Interviewer: The target is the Bms1-type G domain of Xenopus laevis pre-rRNA-processing protein TSR1 homolog: PPHLVIAISLHARAVKDDLFSLVQNNEGDILHVNDQIKGLLALVCPKVKQRWCFIQANRDDLCSLLDLAKVADTLLFLLDPQEGWDSYGDYCLSCLFAQGLPSYVLAVQGMNYIPIKKRADIKKQLSKVIENRFTDAKLFQLDTEQEAAVLIRQISTQKQR

The starting minibinder is: GRYSISGAAVGLDSDDPDLGVLEITLVLEDRETNFETAIGQLRVSVDGDDITILSLAPFPNEDVDVEELLAELSDDDLIEIAREQQAEVRALLQ

Predicted structure:
């Protein structure tokens, strides 16, 4: 059975169209896009012998987002490099914690657009923001296909709830 | 130190985790920030318990000297990473 990943953008700026193309462009992956359901990407990933279903949740429909999270095998939280999450995203997190979280991973896109000299400080600030809501969480960069491959492997090997 | 390096197997060219070429992305963990990023690709040949390093290719990185970090890994370090990933792939295929 496919592993269900629900991508949840915790910031308005963390809604980028390239998430599925990064995942799709992994070497050796075979991808199937289901045109009948928007925001759905079904994958067969031969490199790690895993079948995947990725759904990007609609941030504007909180009830649907919470319903998807209840059936997810893993939540993929997408963060903004400068702010982490916005006030709406923080509210979504509160709702998700209240209903109970499945397994999750945290990823950030856009670090490569931050000036090199500012990146160390921004990474430290973001680490502190994350510690406020997540215990022992690691933050994955998700800007390249290689980074997407690492993220997919982390999702397949980490302990499920 | 500040950094640790681990592996994430991202490909195997056979259905048998004990025979083939295992593709491993090397992952840098920054212990000060908890960021994880890909820094290189390790390819190994596996034949049972025999692991042979085929190649190690760094990825460009603007923040850290990846070539210097990877140069600090011995062949034994790379084989240990590969052995750990072979075991994880074996578990996934169960």
């Amino acid at each position: 059975p496919p592993h269900l990943v629900i991508a949840i953008s915790l910031h308005a700026r963390a809604v980028k169209d390239d998430l599925f193309s990064l995942v799709q462009n992994n070497e050796g992956d075979i991808l199937h896009v289901n045109d009948q359901i928007k925001g759905l990407l079904a994958l067969v990933c031969p490199k790690v012998k895993q079948r995947w279903c990725f759904i990007q949740a609609n941030r504007d429909d909180l009830c649907s987002l919470l319903d998807l999270a209840k059936v997810a095998d893993t939540l993929l939280f997408l963060l903004d490099p400068q702010e982490g999450w916005d006030s709406y995203g923080d509210y979504c997190l509160s709702c998700l914690f209240a209903q109970g979280l499945p397994s999750y991973v945290l990823a950030v896109q856009g670090m490569n657009y931050i000036p090199i000299k500012k990146r160390a400080d921004i990474k430290k600030q973001l680490s502190k923001v994350i510690e406020n809501r997540f215990t022992d969480a690691k933050l994955f960069q998700l800007d390249t296909e290689q980074e997407a491959a690492v993220l997919i492997r982390q999702i397949s090997t980490q302990k499920q709830r | 130190g500040r950094y640790s390096i681990s592996g994430a197997a991202v490909g195997l060219d056979s259905d048998d985790p004990d025979l083939g070429v295992l593709e491993i992305t090397l992952v840098l963990e920054d212990r000060e920030t908890n960021f994880e990023t890909a820094i290189g690709q390790l390819r190994v040949s596996v034949d049972g318990d025999d692991i042979t390093i085929l190649s190690l290719a760094p990825f460009p990185n603007e923040d850290v000297d990846v070539e210097e970090l990877l140069a600090e890994l011995s062949d034994d370090d790379l084989i240990e990473i590969a052995r750990e990933q072979q075991a994880e792939v074996r578990a996934l295929l169960q």

Designer: Every structure and binding outcome here is predicted, not measured.

Interviewer: Before I order the binder with phenylalanine 35 to tryptophan, phenylalanine 59 to histidine and valine 89 to glutamate, do they hurt?

Designer: No, predicted binding improves, so all three stay. Trp35 adds hydrogen bonds to the target's Ser127 and Lys123 backbone, Glu89 gains a salt bridge to target Arg153, and His59 still meets target Gln146. No single mutation can take the credit.

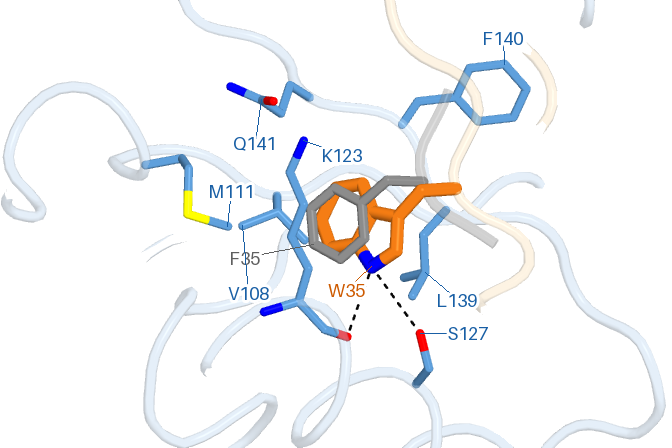
Phenylalanine 35 to tryptophan, old side chain gray and new orange, with target Lys123, Ser127 and Leu139 in blue. Dashes in these pictures mark polar contacts in a single prediction; the discussion ignores those that don't recur across predictions.

Interviewer: Say whether glutamate 36 to leucine with glutamine 85 to tryptophan hurts or helps.

Designer: Neither, by prediction, so both are dropped. Leu36 keeps the packing against target Lys138 and Phe140 without the salt bridge, suggesting that charge is dispensable. Trp85 only grazes target Arg153.

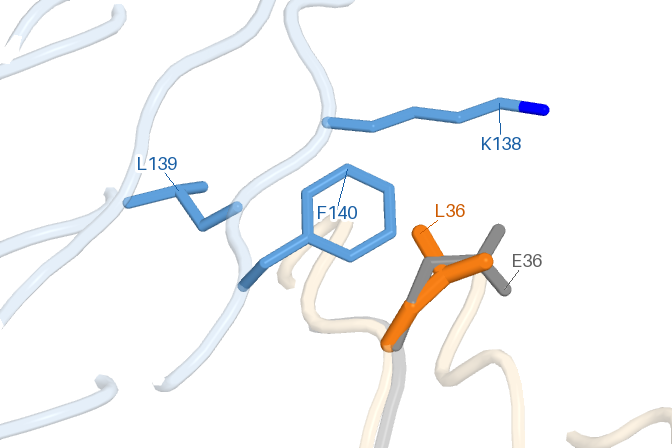
Glutamate 36 to leucine beside target Lys138, Leu139 and Phe140.

Interviewer: Tryptophan 35 to phenylalanine, glutamate 36 to methionine: good idea or bad?

Designer: Good: predicted affinity rises sharply, making this the best design so far. Phe35 nestles among target Met111, Leu126 and Leu139. Met36 lies along target residues 138 to 140 and restores a backbone hydrogen bond to target Gln141. Together they may seat the binder's strand better.

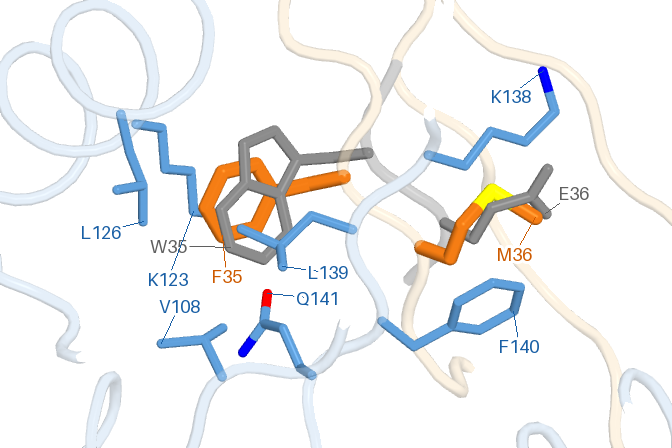
Tryptophan 35 to phenylalanine and glutamate 36 to methionine, with target Leu126, Leu139 and Phe140.

Interviewer: Would glutamate 29 to tyrosine and glutamate 89 to methionine strengthen the grip?

Designer: No, the modelled grip weakens. The salt bridges to target Lys138 and Arg153 both disappear, and neutral replacements probably suit those positive charges less well.

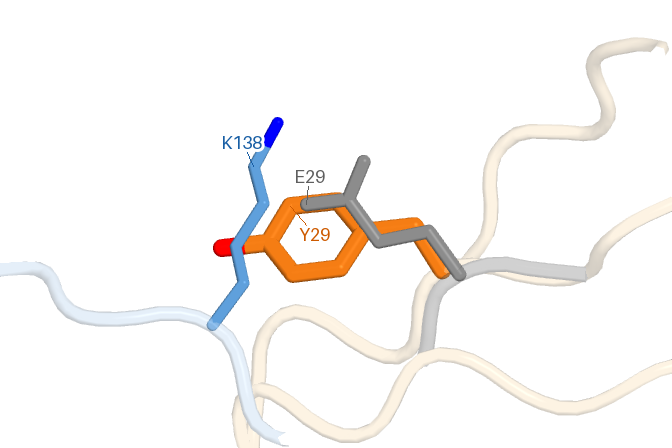
Glutamate 29 to tyrosine beside target Lys138.

Interviewer: Before I order phenylalanine 35 to asparagine, histidine 59 to tyrosine and glutamate 88 to tyrosine, do they hurt?

Designer: Yes, predicted binding suffers badly. Small, polar Asn35 abandons the target's hydrophobic patch, and Tyr88 forfeits a salt bridge to target Arg153; either could be costly. Tyr59 rests against target Gln146.

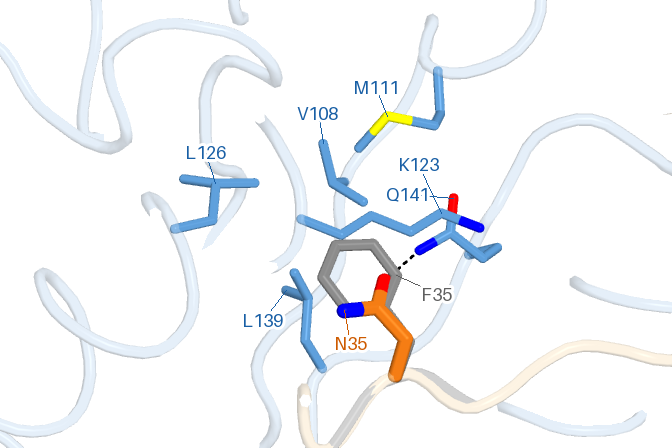
Phenylalanine 35 to asparagine, with target Met111, Leu126 and Gln141.

Interviewer: Do leucine 69 to glutamate, glutamate 89 to valine and leucine 93 to arginine hurt or help?

Designer: They hurt greatly in the prediction. Arg93 hydrogen-bonds to the target's Lys47 backbone, but Val89 cannot pair with target Arg153, a likely cost. Glu69, in the first helix, makes no lasting target contact.

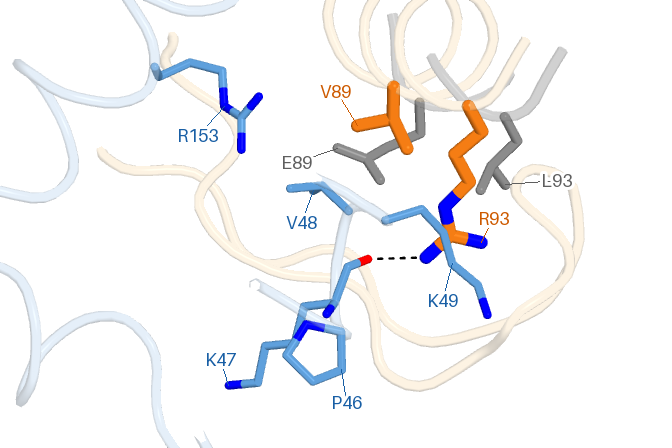
Leucine 93 to arginine and glutamate 89 to valine, with target Lys47, Val48 and Arg153.

Interviewer: Alanine 9 to glutamate, phenylalanine 35 to tyrosine, glutamate 62 to tryptophan: good idea or bad?

Designer: Bad; computed affinity drops steeply. Tyr35 hydrogen-bonds to target Gln141 but leaves target Leu126, and Trp62 loses its loop's salt bridge to target Arg119. Glu9 reaches target Ala149 while neighbouring binder Ala8 loses its packing. The blame may be shared.

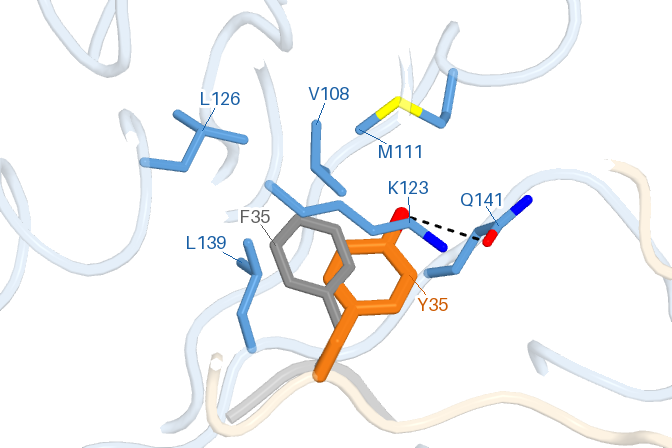
Phenylalanine 35 to tyrosine among target Met111, Leu126 and Gln141.

Interviewer: Would glycine 11 to valine, threonine 33 to arginine and phenylalanine 35 to valine strengthen binding?

Designer: No, predicted binding is far weaker, and the binder cannot be placed reliably. Valine may be too short for the patch Phe35 filled, but no dependable contacts confirm that.

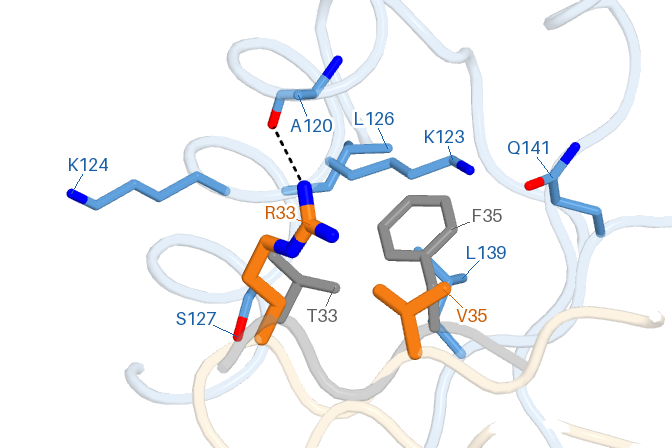
Threonine 33 to arginine and phenylalanine 35 to valine, with target Lys123, Lys124 and Leu139.

Interviewer: Before I order asparagine 34 to lysine with leucine 92 to tryptophan, does that hurt?

Designer: Yes, modelled binding suffers severely, although Lys34 pairs with target Glu131 and Trp92 gains packing around target Val48. Binder Met36 loses its backbone bond to target Gln141, but the contacts don't explain so large a fall.

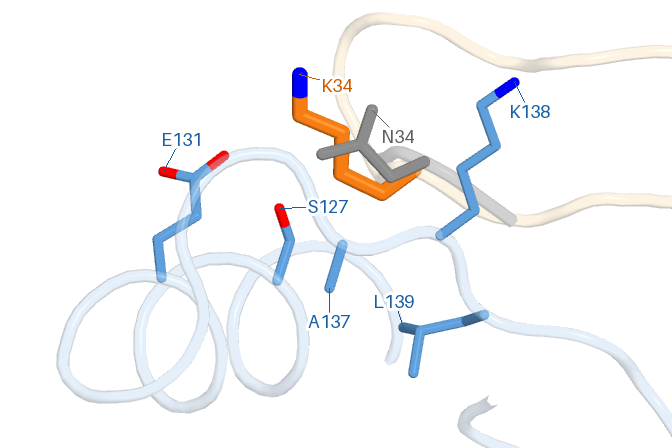
Asparagine 34 to lysine near target Glu131 and Leu139.

Interviewer: Say whether alanine 9 to tryptophan, glycine 11 to glutamate and glutamate 62 to histidine hurt or help.

Designer: Neither, as predicted, so round three's design stands. Trp9 adds packing and a hydrogen bond to target Glu27. That may be offset by Glu11 approaching the same negative charge and His62 giving up the salt bridge to target Arg119.

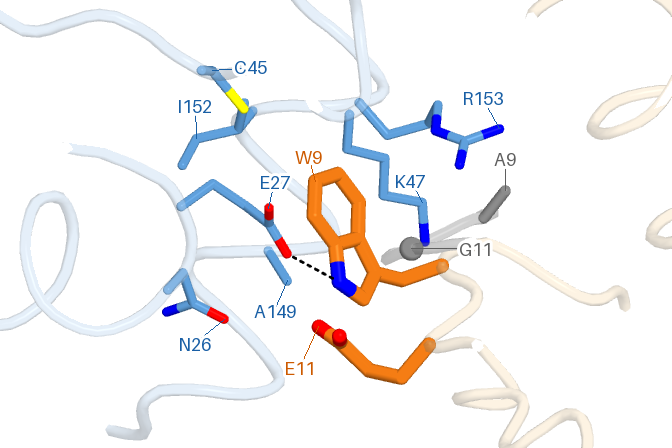
Alanine 9 to tryptophan and glycine 11 to glutamate, with target Glu27, Lys47 and Arg153.

Interviewer: Asparagine 34 to glycine, phenylalanine 35 to arginine, methionine 36 to tyrosine: good idea or bad?

Designer: Bad; expected affinity plunges, and the binder's placement becomes uncertain. Glycine may loosen the strand that paired with target Leu139, while arginine probably suits the hydrophobic patch poorly.

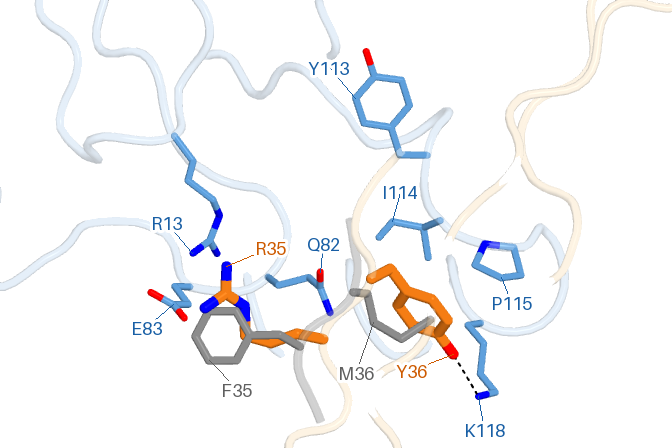
Methionine 36 to tyrosine and phenylalanine 35 to arginine, with the old binder overlaid on the new pose near target Tyr113 and Ile114.

Interviewer: Would leucine 12 to aspartate, phenylalanine 35 to tryptophan and glutamate 89 to tyrosine tighten the grip?

Designer: No, the predicted grip weakens greatly. Trp35 makes its round-one hydrogen bonds again, and Asp12 has no stable partner. Tyr89 trades the salt bridge to target Arg153 for contact with target Val48, and binder Glu29 loses its bridge too. Tryptophan once accompanied a gain, so those losses may matter more.

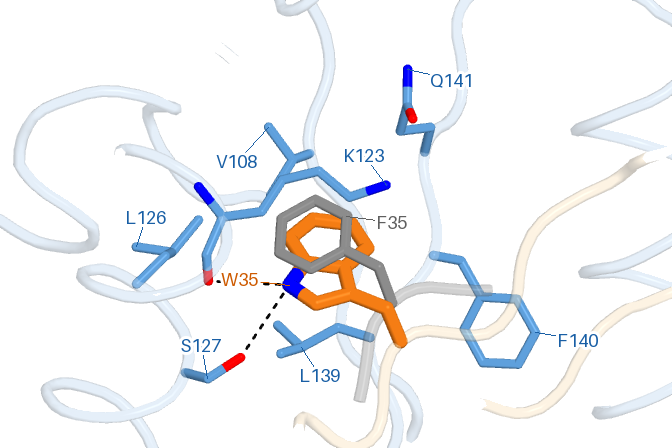
Phenylalanine 35 to tryptophan among target Lys123, Ser127 and Phe140.

Interviewer: Before I order valine 10 to tyrosine, glutamate 89 to valine and leucine 92 to arginine, do they hurt?

Designer: Yes, computed binding suffers heavily. Tyr10 reaches target Ile30 and Trp52, but the binder shifts, losing packing against target Val150, perhaps to accommodate the ring. Val89 drops the bridge to target Arg153, and Arg92 only skims the surface.

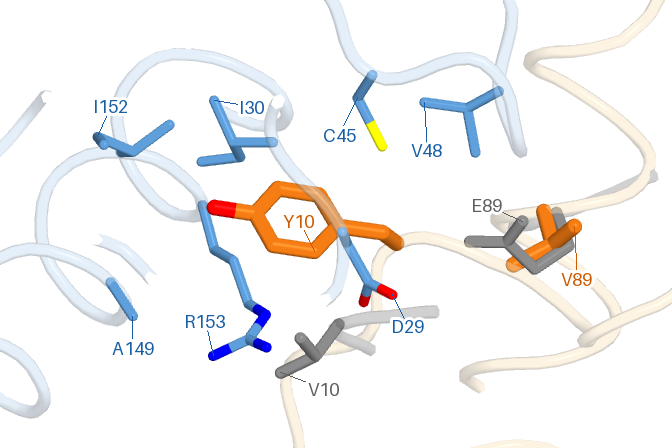
Valine 10 to tyrosine and glutamate 89 to valine, with the old binder overlaid on the new pose near target Ile30, Val48 and Arg153.

Interviewer: Do isoleucine 24 to valine, threonine 25 to isoleucine and histidine 59 to phenylalanine hurt or help?

Designer: They help predicted binding and are carried forward. On the second strand, Ile25 keeps target Val150 and adds target Gln146, which Phe59 also covers more fully than histidine did. Val24 stays out of contact. Extra nonpolar packing plausibly explains the gain.

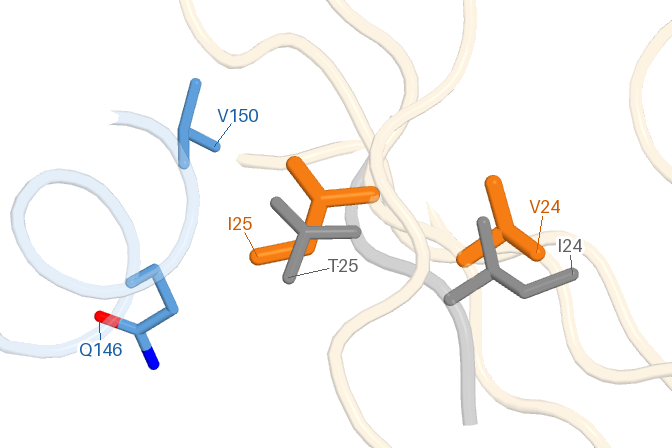
Threonine 25 to isoleucine and isoleucine 24 to valine, with target Gln146 and Val150.

Interviewer: Valine 10 to tyrosine, methionine 36 to valine: good idea or bad?

Designer: Neither, really; modelled binding holds steady, so they aren't kept. Tyr10 now hydrogen-bonds to target Asn26, and Val36 maintains backbone pairing with target Leu139 and Gln141, suggesting methionine isn't essential.

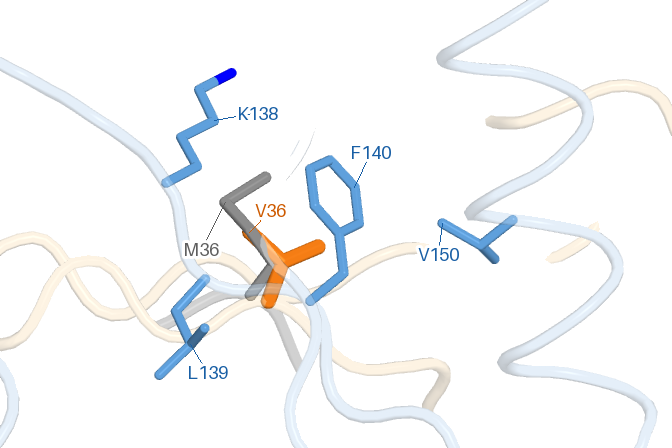
Methionine 36 to valine beside target Lys138, Leu139 and Phe140.

Interviewer: Would alanine 9 to aspartate, phenylalanine 59 to serine and leucine 93 to isoleucine strengthen the grip?

Designer: No, it is predicted to weaken. Asp9 gains a salt bridge to target Arg153, but Ser59 swaps packing against target Gln146 for a hydrogen bond, and Ile93 leaves target Val48. The polar gains apparently don't repay the lost packing.

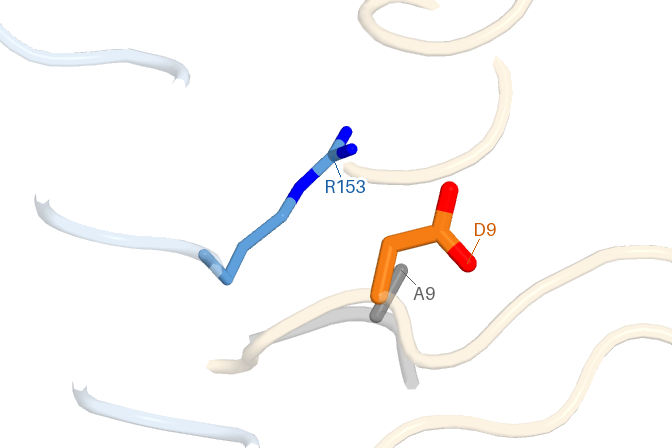
Alanine 9 to aspartate beside target Arg153.

Interviewer: Which design is best overall?

Designer: Round fourteen's, predicted to bind far better than the start, with a confidently modelled interface. It differs by Val24, Ile25, Met36 and Glu89: GRYSISGAAVGLDSDDPDLGVLEVILVLEDRETNFMTAIGQLRVSVDGDDITILSLAPFPNEDVDVEELLAELSDDDLIEIAREQQAEERALLQ

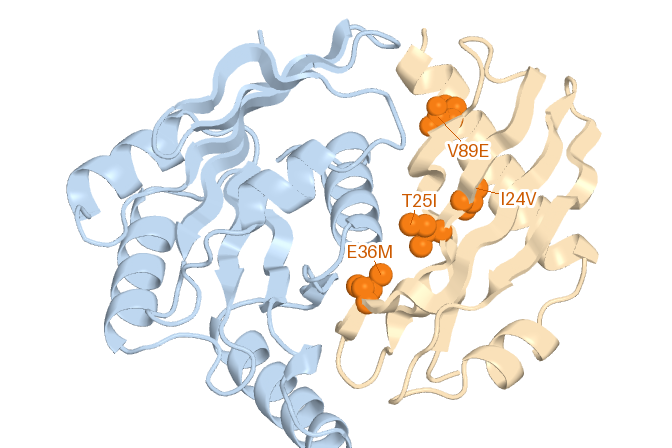
The final complex, target pale blue and binder pale orange, with side chains changed from the start as orange spheres.

Interviewer: What does this target want from a binder?

Designer: The predictions favor a strand, binder residues 34 to 36, paired with the target's backbone around Leu139. Phenylalanine at 35 fills the hydrophobic patch, and 36 suits methionine, with valine apparently tolerated. Nonpolar side chains at 25 and 59 cover the target's Gln146 and Val150. Binder acids at 62 and 63 meet target Arg119, and those at 88 and 89 meet target Arg153.

They disfavor small or charged residues at 35, and replacing Glu89, which accompanied a loss every time. Mutations always came in groups, so these preferences are inferred, but they argue against gaining new contacts at the expense of that packing and charge pairing.